Substitutions in a minibinder against riboflavin kinase

The target is riboflavin kinase from a Clostridiales bacterium: MEVHRRNEAFVPLPFTVAGTVIRGKQLGSRLGFPTANIRYDMQRGSWPKDGVYAGLACLGEQLYLCVLNQGKHPTSPEGQPTVEAHLLDYAGGELYGRQITLEYLHYLRPETAFASLDELKNQLAQDLQNARRWAQHSGIAPGKA

The starting binder, which serves as the first reference, is: MSKEARALELLEGPFTEEEVEEVSRLNELRARHRSEAEYIAELRRLGYEVEGVFPRPFYALYWVRRDGRERLVFAFK

In silico complex, binder last:
Amino acid sequence: MEVHRRNEAFVPLPFTVAGTVIRGKQLGSRLGFPTANIRYDMQRGSWPKDGVYAGLACLGEQLYLCVLNQGKHPTSPEGQPTVEAHLLDYAGGELYGRQITLEYLHYLRPETAFASLDELKNQLAQDLQNARRWAQHSGIAPGKA
Amino acid sequence: MSKEARALELLEGPFTEEEVEEVSRLNELRARHRSEAEYIAELRRLGYEVEGVFPRPFYALYWVRRDGRERLVFAFK
Repeated sequence: MEVHRRNEAFVPLPFTVAGTVIRGKQLGSRLGFPTANIRYDMQRGSWPKDGVYAGLACLGEQLYLCVLNQGKHPTSPEGQPTVEAHLLDYAGGELYGRQITLEYLHYLRPETAFASLDELKNQLAQDLQNARRWAQHSGIAPGKA
Repeated sequence: MSKEARALELLEGPFTEEEVEEVSRLNELRARHRSEAEYIAELRRLGYEVEGVFPRPFYALYWVRRDGRERLVFAFK
């Protein structure tokens, strides 16, 4: 069955994606959430299941907590898989073109359809707060090394 | 399921106040030791068994146990 073949190809956590930040729809950034979009450069079926995750981002020598959104929201006509990473407490410059490494560490929820931008903004804020809570309880202290 | 994936299940709550405080102490201890070997030695002196150390691209995960309780500690490089 075609549906089961996709599920059998999902990879467990922890999961690493590394690449160059590409220009996405920038909706999260315009709502005040610094966002990195990464096209996964690989064969299909090497991703974790679609959903929203808490994790870590490494930019050069700097570490950030992040919320990772993986789903079918392609940045190209071919519909290639992408990841949106919303970085907590990022106060640097533009992320586009930067080399970044992402770690998926904790599943938060499935993807949700939103009726409004206000609902999307509220959910992203809640996801970031939940990621921060998870990090505190897990002993994660981003920005230390 | 890999041992590493099973260890990540330790991050699912809910957590008691005592568990949060223990994790905070282990994190403070990690910050004071630059060497992984020094950190492991100190954990063992405090009565922790080190069940596994899992290298990751920019950190390592330490699976530790004491008094029947397990914790996952993040050690950043």

All structures and binding outcomes here are computational estimates, and none has been measured.

What happens when binder leucine 11 goes to phenylalanine, proline 57 to arginine and phenylalanine 58 to asparagine?

Prediction: Predicted binding is greatly reduced, and the mutant cannot be placed reliably. In the reference, Leu11 rests on target Trp134 and Ser138, Pro57 on target Thr16 and Glu103, and Phe58 on a largely nonpolar patch including target Leu56, Cys58 and Leu63. Asparagine probably covers that patch poorly, though any of the three could contribute.

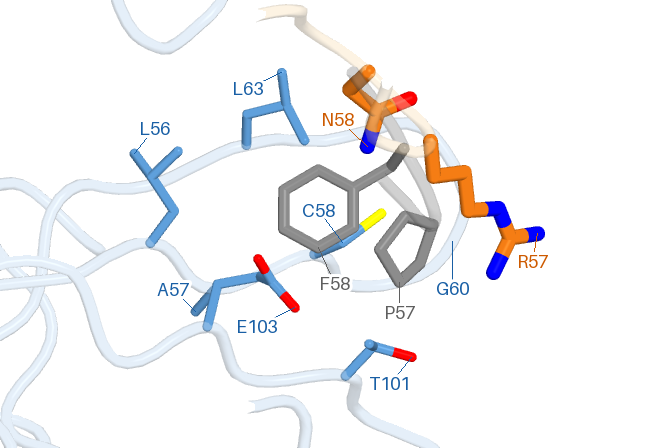
Phenylalanine 58 to asparagine and proline 57 to arginine, overlaid on the reference pose near target Cys58, Leu63 and Glu103, with old side chains gray, new ones orange and target residues blue. These views use one predicted model apiece and draw its polar contacts as dashes; the discussion ignores those that don't recur across predictions.

How does the binder fare with glutamate 4 to lysine and phenylalanine 76 to serine?

Prediction: The pair is computed to be very unfavorable, leaving the binding mode uncertain. Glu4 lies against target Pro14, while Phe76 covers target Leu56, Leu63 and Ile140. Losing that hydrophobic cover is a plausible cause, but the charge reversal may also matter.

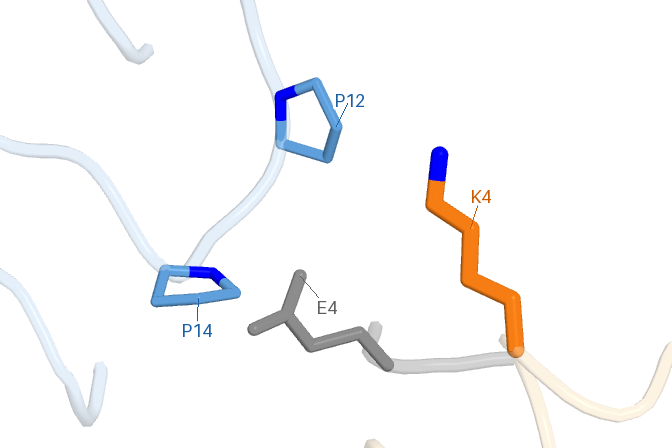
Glutamate 4 to lysine, overlaid on the reference pose beside target Pro12 and Pro14.

What about leucine 72 to phenylalanine, in the binder's third strand?

Prediction: Predicted affinity is lower, with no dependable pose. Leu72 has no stable contact with the target, so the interface offers no explanation.

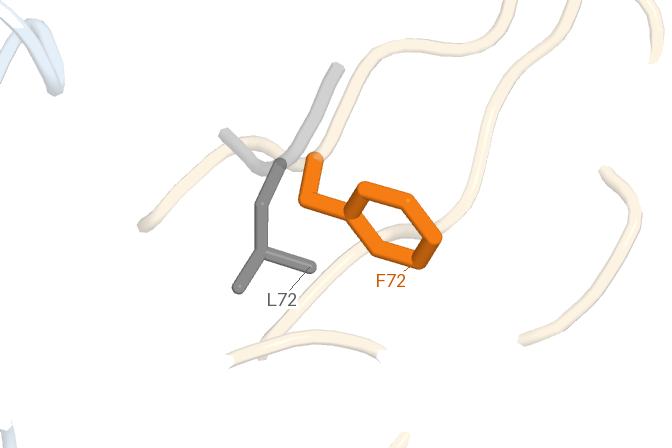
Leucine 72 to phenylalanine, with no target residue close enough to draw.

What follows from binder leucine 11 to tyrosine, phenylalanine 58 to leucine and tyrosine 59 to lysine?

Prediction: These are predicted to impair binding severely, and no clear pose emerges. Tyr59 normally lies on target Leu56 and hydrogen-bonds to target Glu103. Lysine could pair with that glutamate but lacks the ring, and the other two substitutions reshape nonpolar contacts, so the blame cannot be divided.

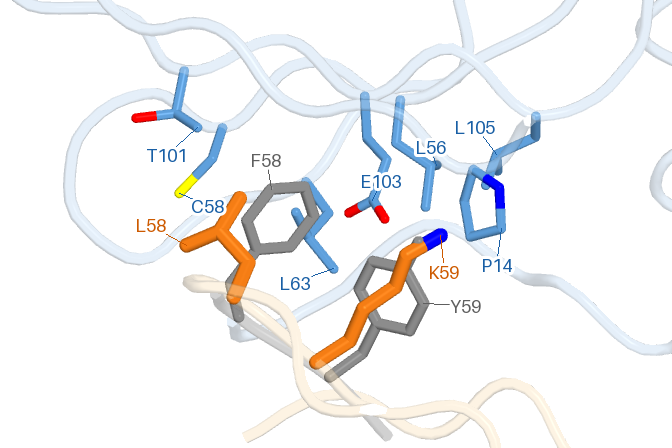
Phenylalanine 58 to leucine and tyrosine 59 to lysine near target Leu56, Leu63 and Glu103.

What does leucine 61 to phenylalanine do in the binder's second strand?

Prediction: Predicted binding is improved. Leu61 makes no lasting target contact, whereas Phe61 reaches target Pro14, suggesting that the larger ring bridges a gap to nonpolar surface. This mutant becomes the reference.

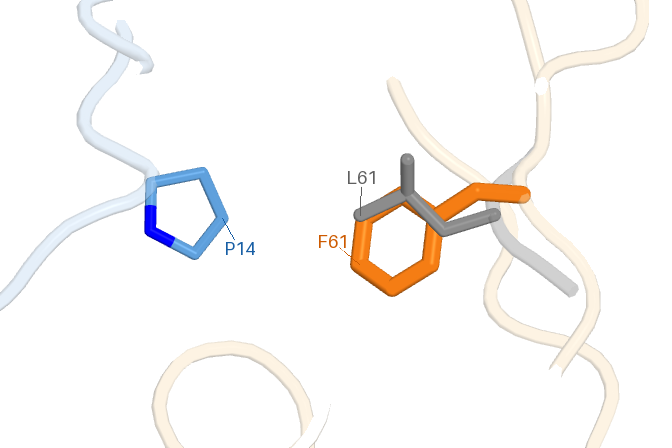
Leucine 61 to phenylalanine beside target Pro14.

What is the effect of binder leucine 11 to asparagine, arginine 56 to alanine and phenylalanine 58 to histidine?

Prediction: Predicted affinity is much lower, and the placement is unreliable. Arg56 rests on target Pro14, hydrogen-bonds to target Thr16 and forms a salt bridge with target Glu103. Alanine can make neither polar interaction, and two hydrophobic positions turn polar at the same time.

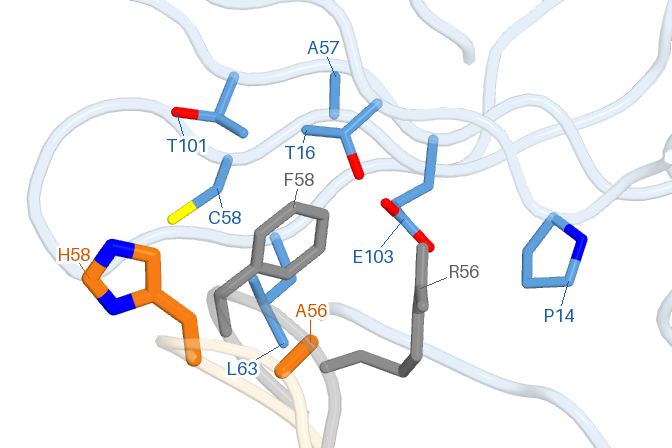
Phenylalanine 58 to histidine and arginine 56 to alanine, overlaid on the reference pose near target Thr16, Leu63 and Glu103.

How do binder serine 24 to glutamine and phenylalanine 58 to arginine perform?

Prediction: Together they are computed to be strongly unfavorable, with no settled pose. Ser24 only grazes target Gln136 and Gly139, so the likelier cause is a charge on the nonpolar patch under Phe58.

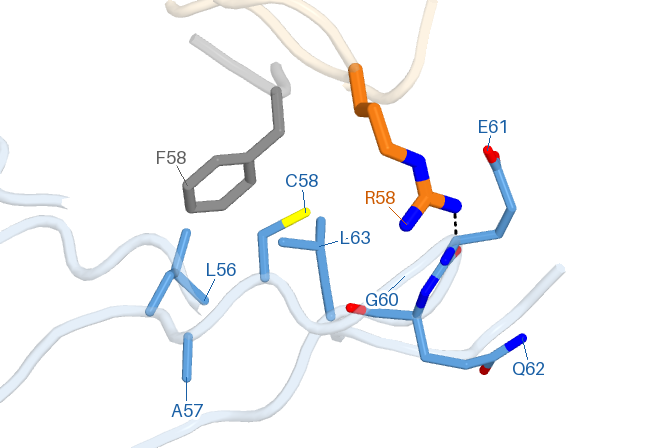
Phenylalanine 58 to arginine near target Leu56, Cys58 and Leu63.

What happens with binder proline 57 to leucine alone?

Prediction: Predicted binding is sharply reduced, and the pose becomes uncertain. Pro57 touches target Thr16 and Glu103 from the loop between binder Arg56 and Phe58. Its rigid ring may hold those neighbors in position in a way leucine cannot.

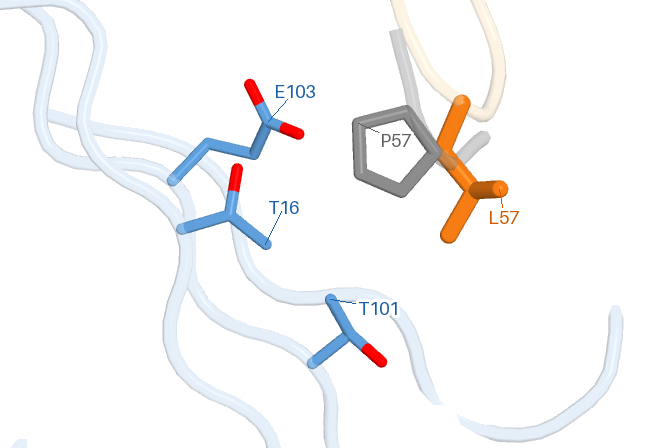
Proline 57 to leucine near target Thr16, Thr101 and Glu103.

What about binder serine 24 to asparagine, asparagine 27 to aspartate and arginine 56 to lysine?

Prediction: The combination is predicted to impair binding greatly and yields no trustworthy pose. Asn27 hydrogen-bonds to the backbone of target Gly139, and aspartate lacks its side-chain donor. Lysine keeps the charge of Arg56 but may not span target Thr16 and Glu103. Neither explanation is tested separately.

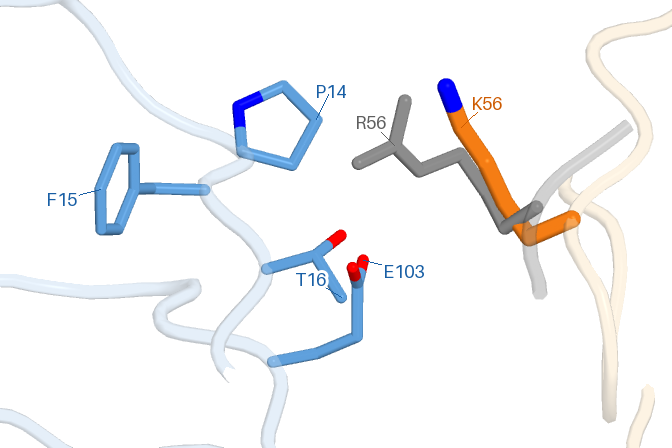
Arginine 56 to lysine, overlaid on the reference pose near target Pro14, Thr16 and Glu103.

What comes of binder glutamate 4 to leucine and asparagine 27 to arginine?

Prediction: Predicted affinity is higher. Leu4 keeps the contact with target Pro14, plausibly a better match for a nonpolar side chain. Arg27 retains the hydrogen bond to the backbone of target Gly139 and lies along target Ala141. Elsewhere, binder Phe61 gains target Leu105 and Ile140, and binder Phe58 trades target Leu56 for Ala145, while binder Leu8 and Pro57 lose some contact. Both substitutions enter the reference, their separate shares unknown.

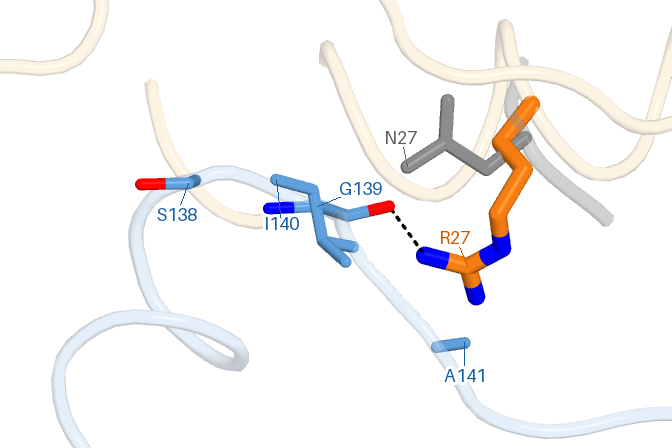
Asparagine 27 to arginine near target Gly139, Ile140 and Ala141.

How does the binder respond to arginine 27 to glutamine and phenylalanine 58 to histidine?

Prediction: Predicted binding is reduced. Gln27 hydrogen-bonds to the backbone of target Ala141 instead of Gly139. His58 keeps target Cys58 and bonds to target Glu61, but leaves target Leu63, Thr101 and Ala145. Binder Tyr59 picks up target Leu63, yet the new contacts apparently do not repay the lost ones.

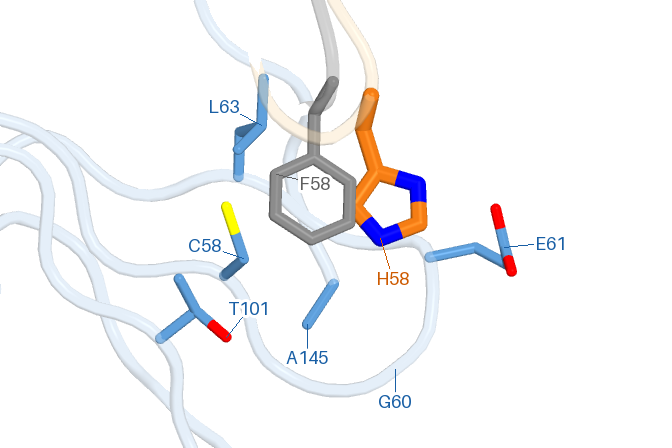
Phenylalanine 58 to histidine near target Cys58, Glu61 and Leu63.

What does glutamate 9 to alanine do in the binder's first helix?

Prediction: It is computed to be very unfavorable, with no reliable placement. Glu9 has no persistent target contact, so the contacts leave this unexplained.

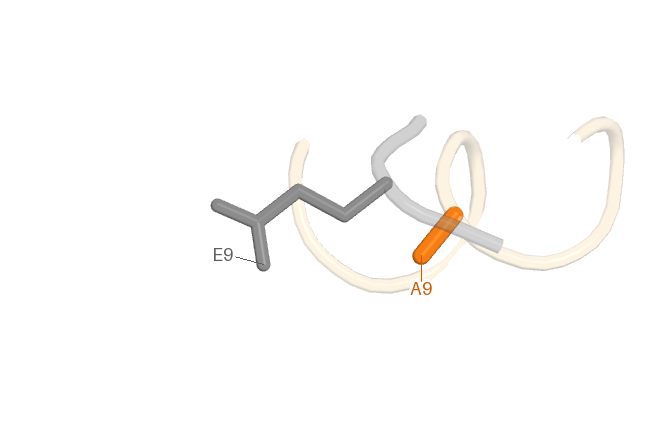
Glutamate 9 to alanine, with no target residue close enough to draw.

And binder phenylalanine 61 to asparagine?

Prediction: Predicted affinity is far lower, and no clear pose is found. Phe61 now lies on target Leu105 and Ile140, which a short polar amide would probably cover poorly.

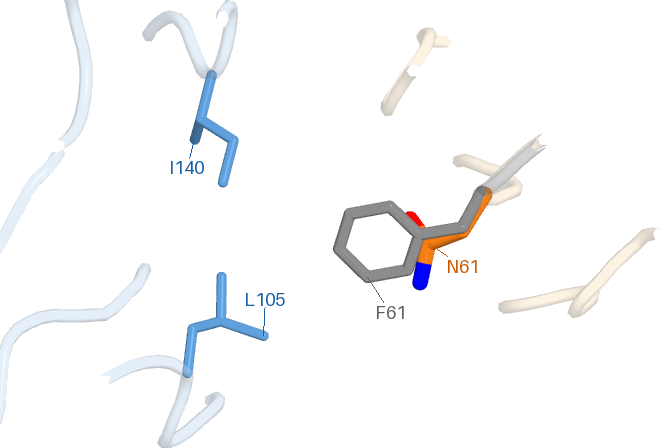
Phenylalanine 61 to asparagine, overlaid on the reference pose beside target Leu105 and Ile140.

What is the result of binder leucine 11 to threonine?

Prediction: This is predicted to impair binding severely, leaving the pose in doubt. Leu11 rests on target Ser138. Threonine is shorter and less suited to a helix, so the loss may reflect the binder's own structure as well as that contact.

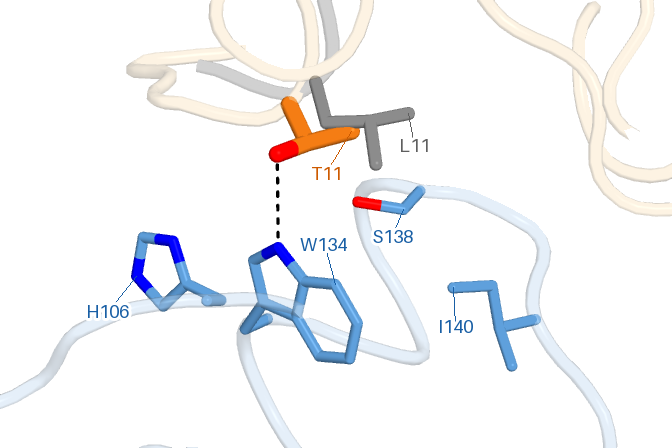
Leucine 11 to threonine near target Trp134, Ser138 and Ile140.

What about valine 20 to isoleucine, in the binder's second helix?

Prediction: The substitution is computed to be favorable. Both residues touch target His137, and the extra carbon may fit more snugly against its ring. Ile20 joins the reference.

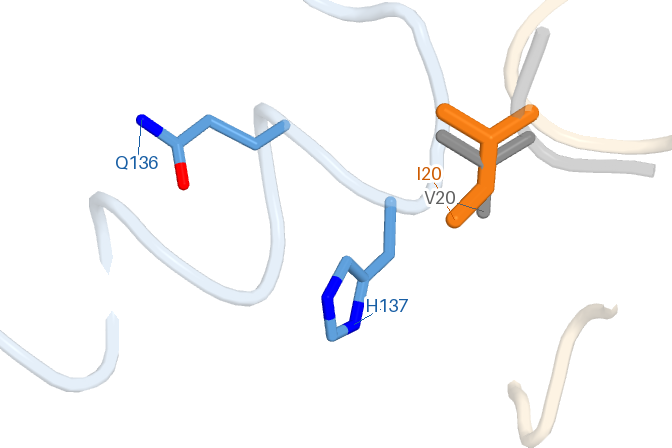
Valine 20 to isoleucine beside target Gln136 and His137.

What happens with binder glutamate 9 to alanine, serine 24 to glutamate and tryptophan 63 to leucine?

Prediction: Predicted binding is improved, and all three are carried forward. Glu24 just brushes target Gln136, while binder positions 9 and 63 make no steady target contact before or after, so the gain has no evident source. Ala9 was very unfavorable alone in an earlier reference, which suggests that its effect depends on the surrounding sequence.

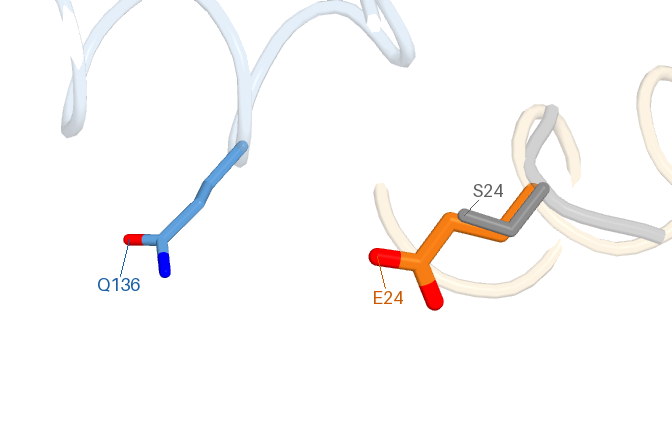
Serine 24 to glutamate beside target Gln136.

How do binder arginine 27 to isoleucine, tyrosine 59 to serine and phenylalanine 74 to methionine fare?

Prediction: Predicted binding is greatly reduced, with no dependable pose. Isoleucine has no side-chain donor for target Gly139, serine is probably too short for target Leu56 and Glu103, and methionine replaces a ring lying on target Leu56, Ile140 and Ala141. Any of these could be responsible.

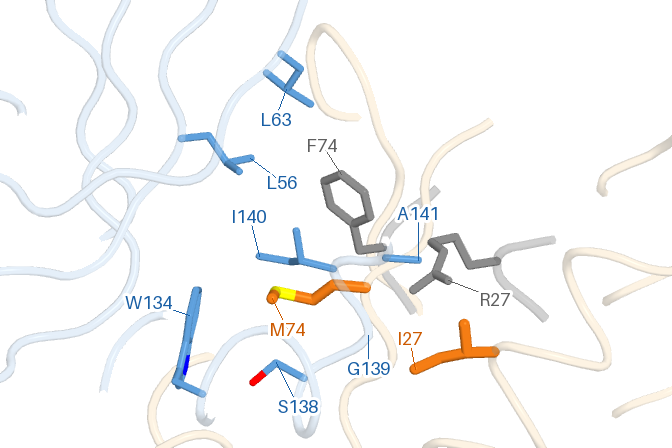
Phenylalanine 74 to methionine and arginine 27 to isoleucine near target Leu56, Gly139, Ile140 and Ala141.

What follows from binder arginine 56 to histidine and proline 57 to isoleucine?

Prediction: The pair is computed to be strongly unfavorable, and the binding mode is unresolved. Histidine, shorter and mostly neutral, is unlikely to keep the salt bridge to target Glu103. Pro57 makes only glancing contact here, but replacing it may again disturb the loop.

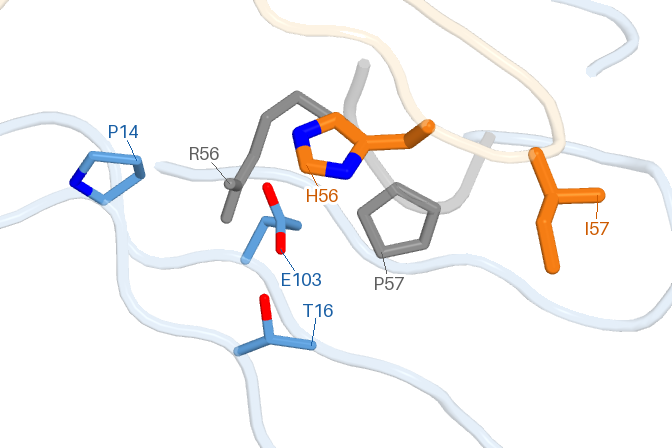
Arginine 56 to histidine and proline 57 to isoleucine, overlaid on the reference pose near target Pro14, Thr16 and Glu103.

What is the effect of binder alanine 5 to arginine, leucine 8 to tryptophan and isoleucine 20 to valine?

Prediction: Predicted affinity is much lower. Arg5 rests on target Pro12, which Ala5 only skims. Trp8 keeps target Leu13 and Pro14 and adds packing and a backbone hydrogen bond at target Leu105, but binder Phe61 loses that same residue and may be crowded out. Val20 still touches target His137 but undoes an earlier gain.

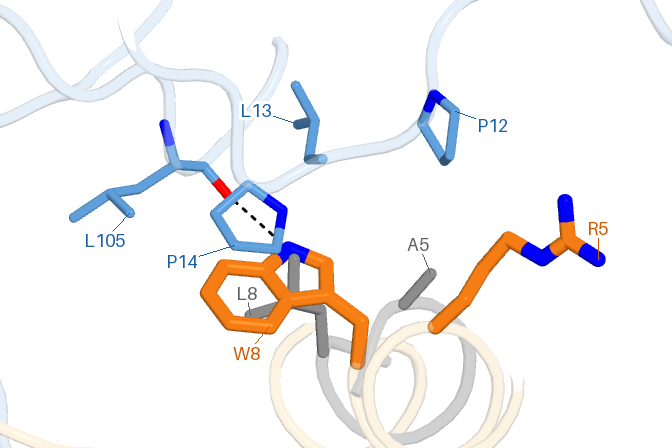
Leucine 8 to tryptophan and alanine 5 to arginine near target Pro12, Leu13, Pro14 and Leu105.

The best design overall carries the new binder residues Leu4, Ala9, Ile20, Glu24, Arg27, Phe61 and Leu63. Its interface is modelled with confidence, and its predicted binding is far better than at the start.

Its sequence is: MSKLARALALLEGPFTEEEIEEVERLRELRARHRSEAEYIAELRRLGYEVEGVFPRPFYAFYLVRRDGRERLVFAFK

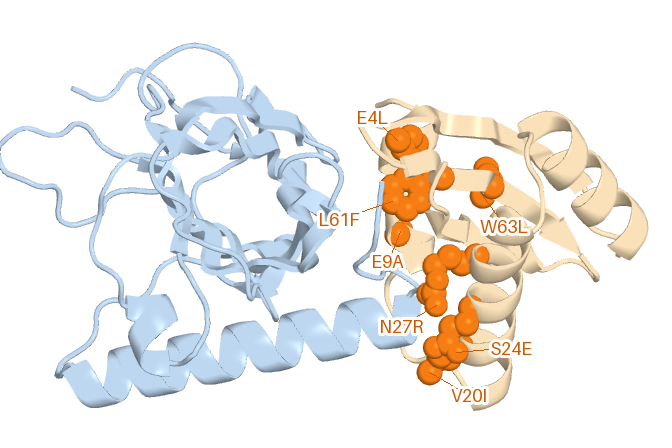
The final complex, with the target pale blue, the binder pale orange and side chains that differ from the start as orange spheres.

For this target, the predictions favor aromatic cover of its nonpolar surface: binder Phe58 on target Cys58 and Leu63, Phe61 on target Leu105 and Ile140, Phe74 on target Leu56 and Ile140, and Phe76 on target Leu63 and Pro142. On the binder's helices they favor aliphatic side chains, with Leu4 and Leu8 at target Pro14, Leu11 at target Ser138, and Ile20 joining binder Phe15 at target His137. The favored polar anchors are binder Arg56 and Tyr59 at target Glu103, and a long donor such as Arg27 at the backbone of target Gly139.

The predictions argue against replacing binder Pro57 or Leu11, putting polar residues at the aromatic positions, shortening Arg56 or adding bulk that may crowd Phe61. The evidence is most direct for binder positions 11, 20, 57 and 61, where substitutions are tested singly. Even binder residues without steady target contact, such as Leu72, can sway predicted binding and call for care.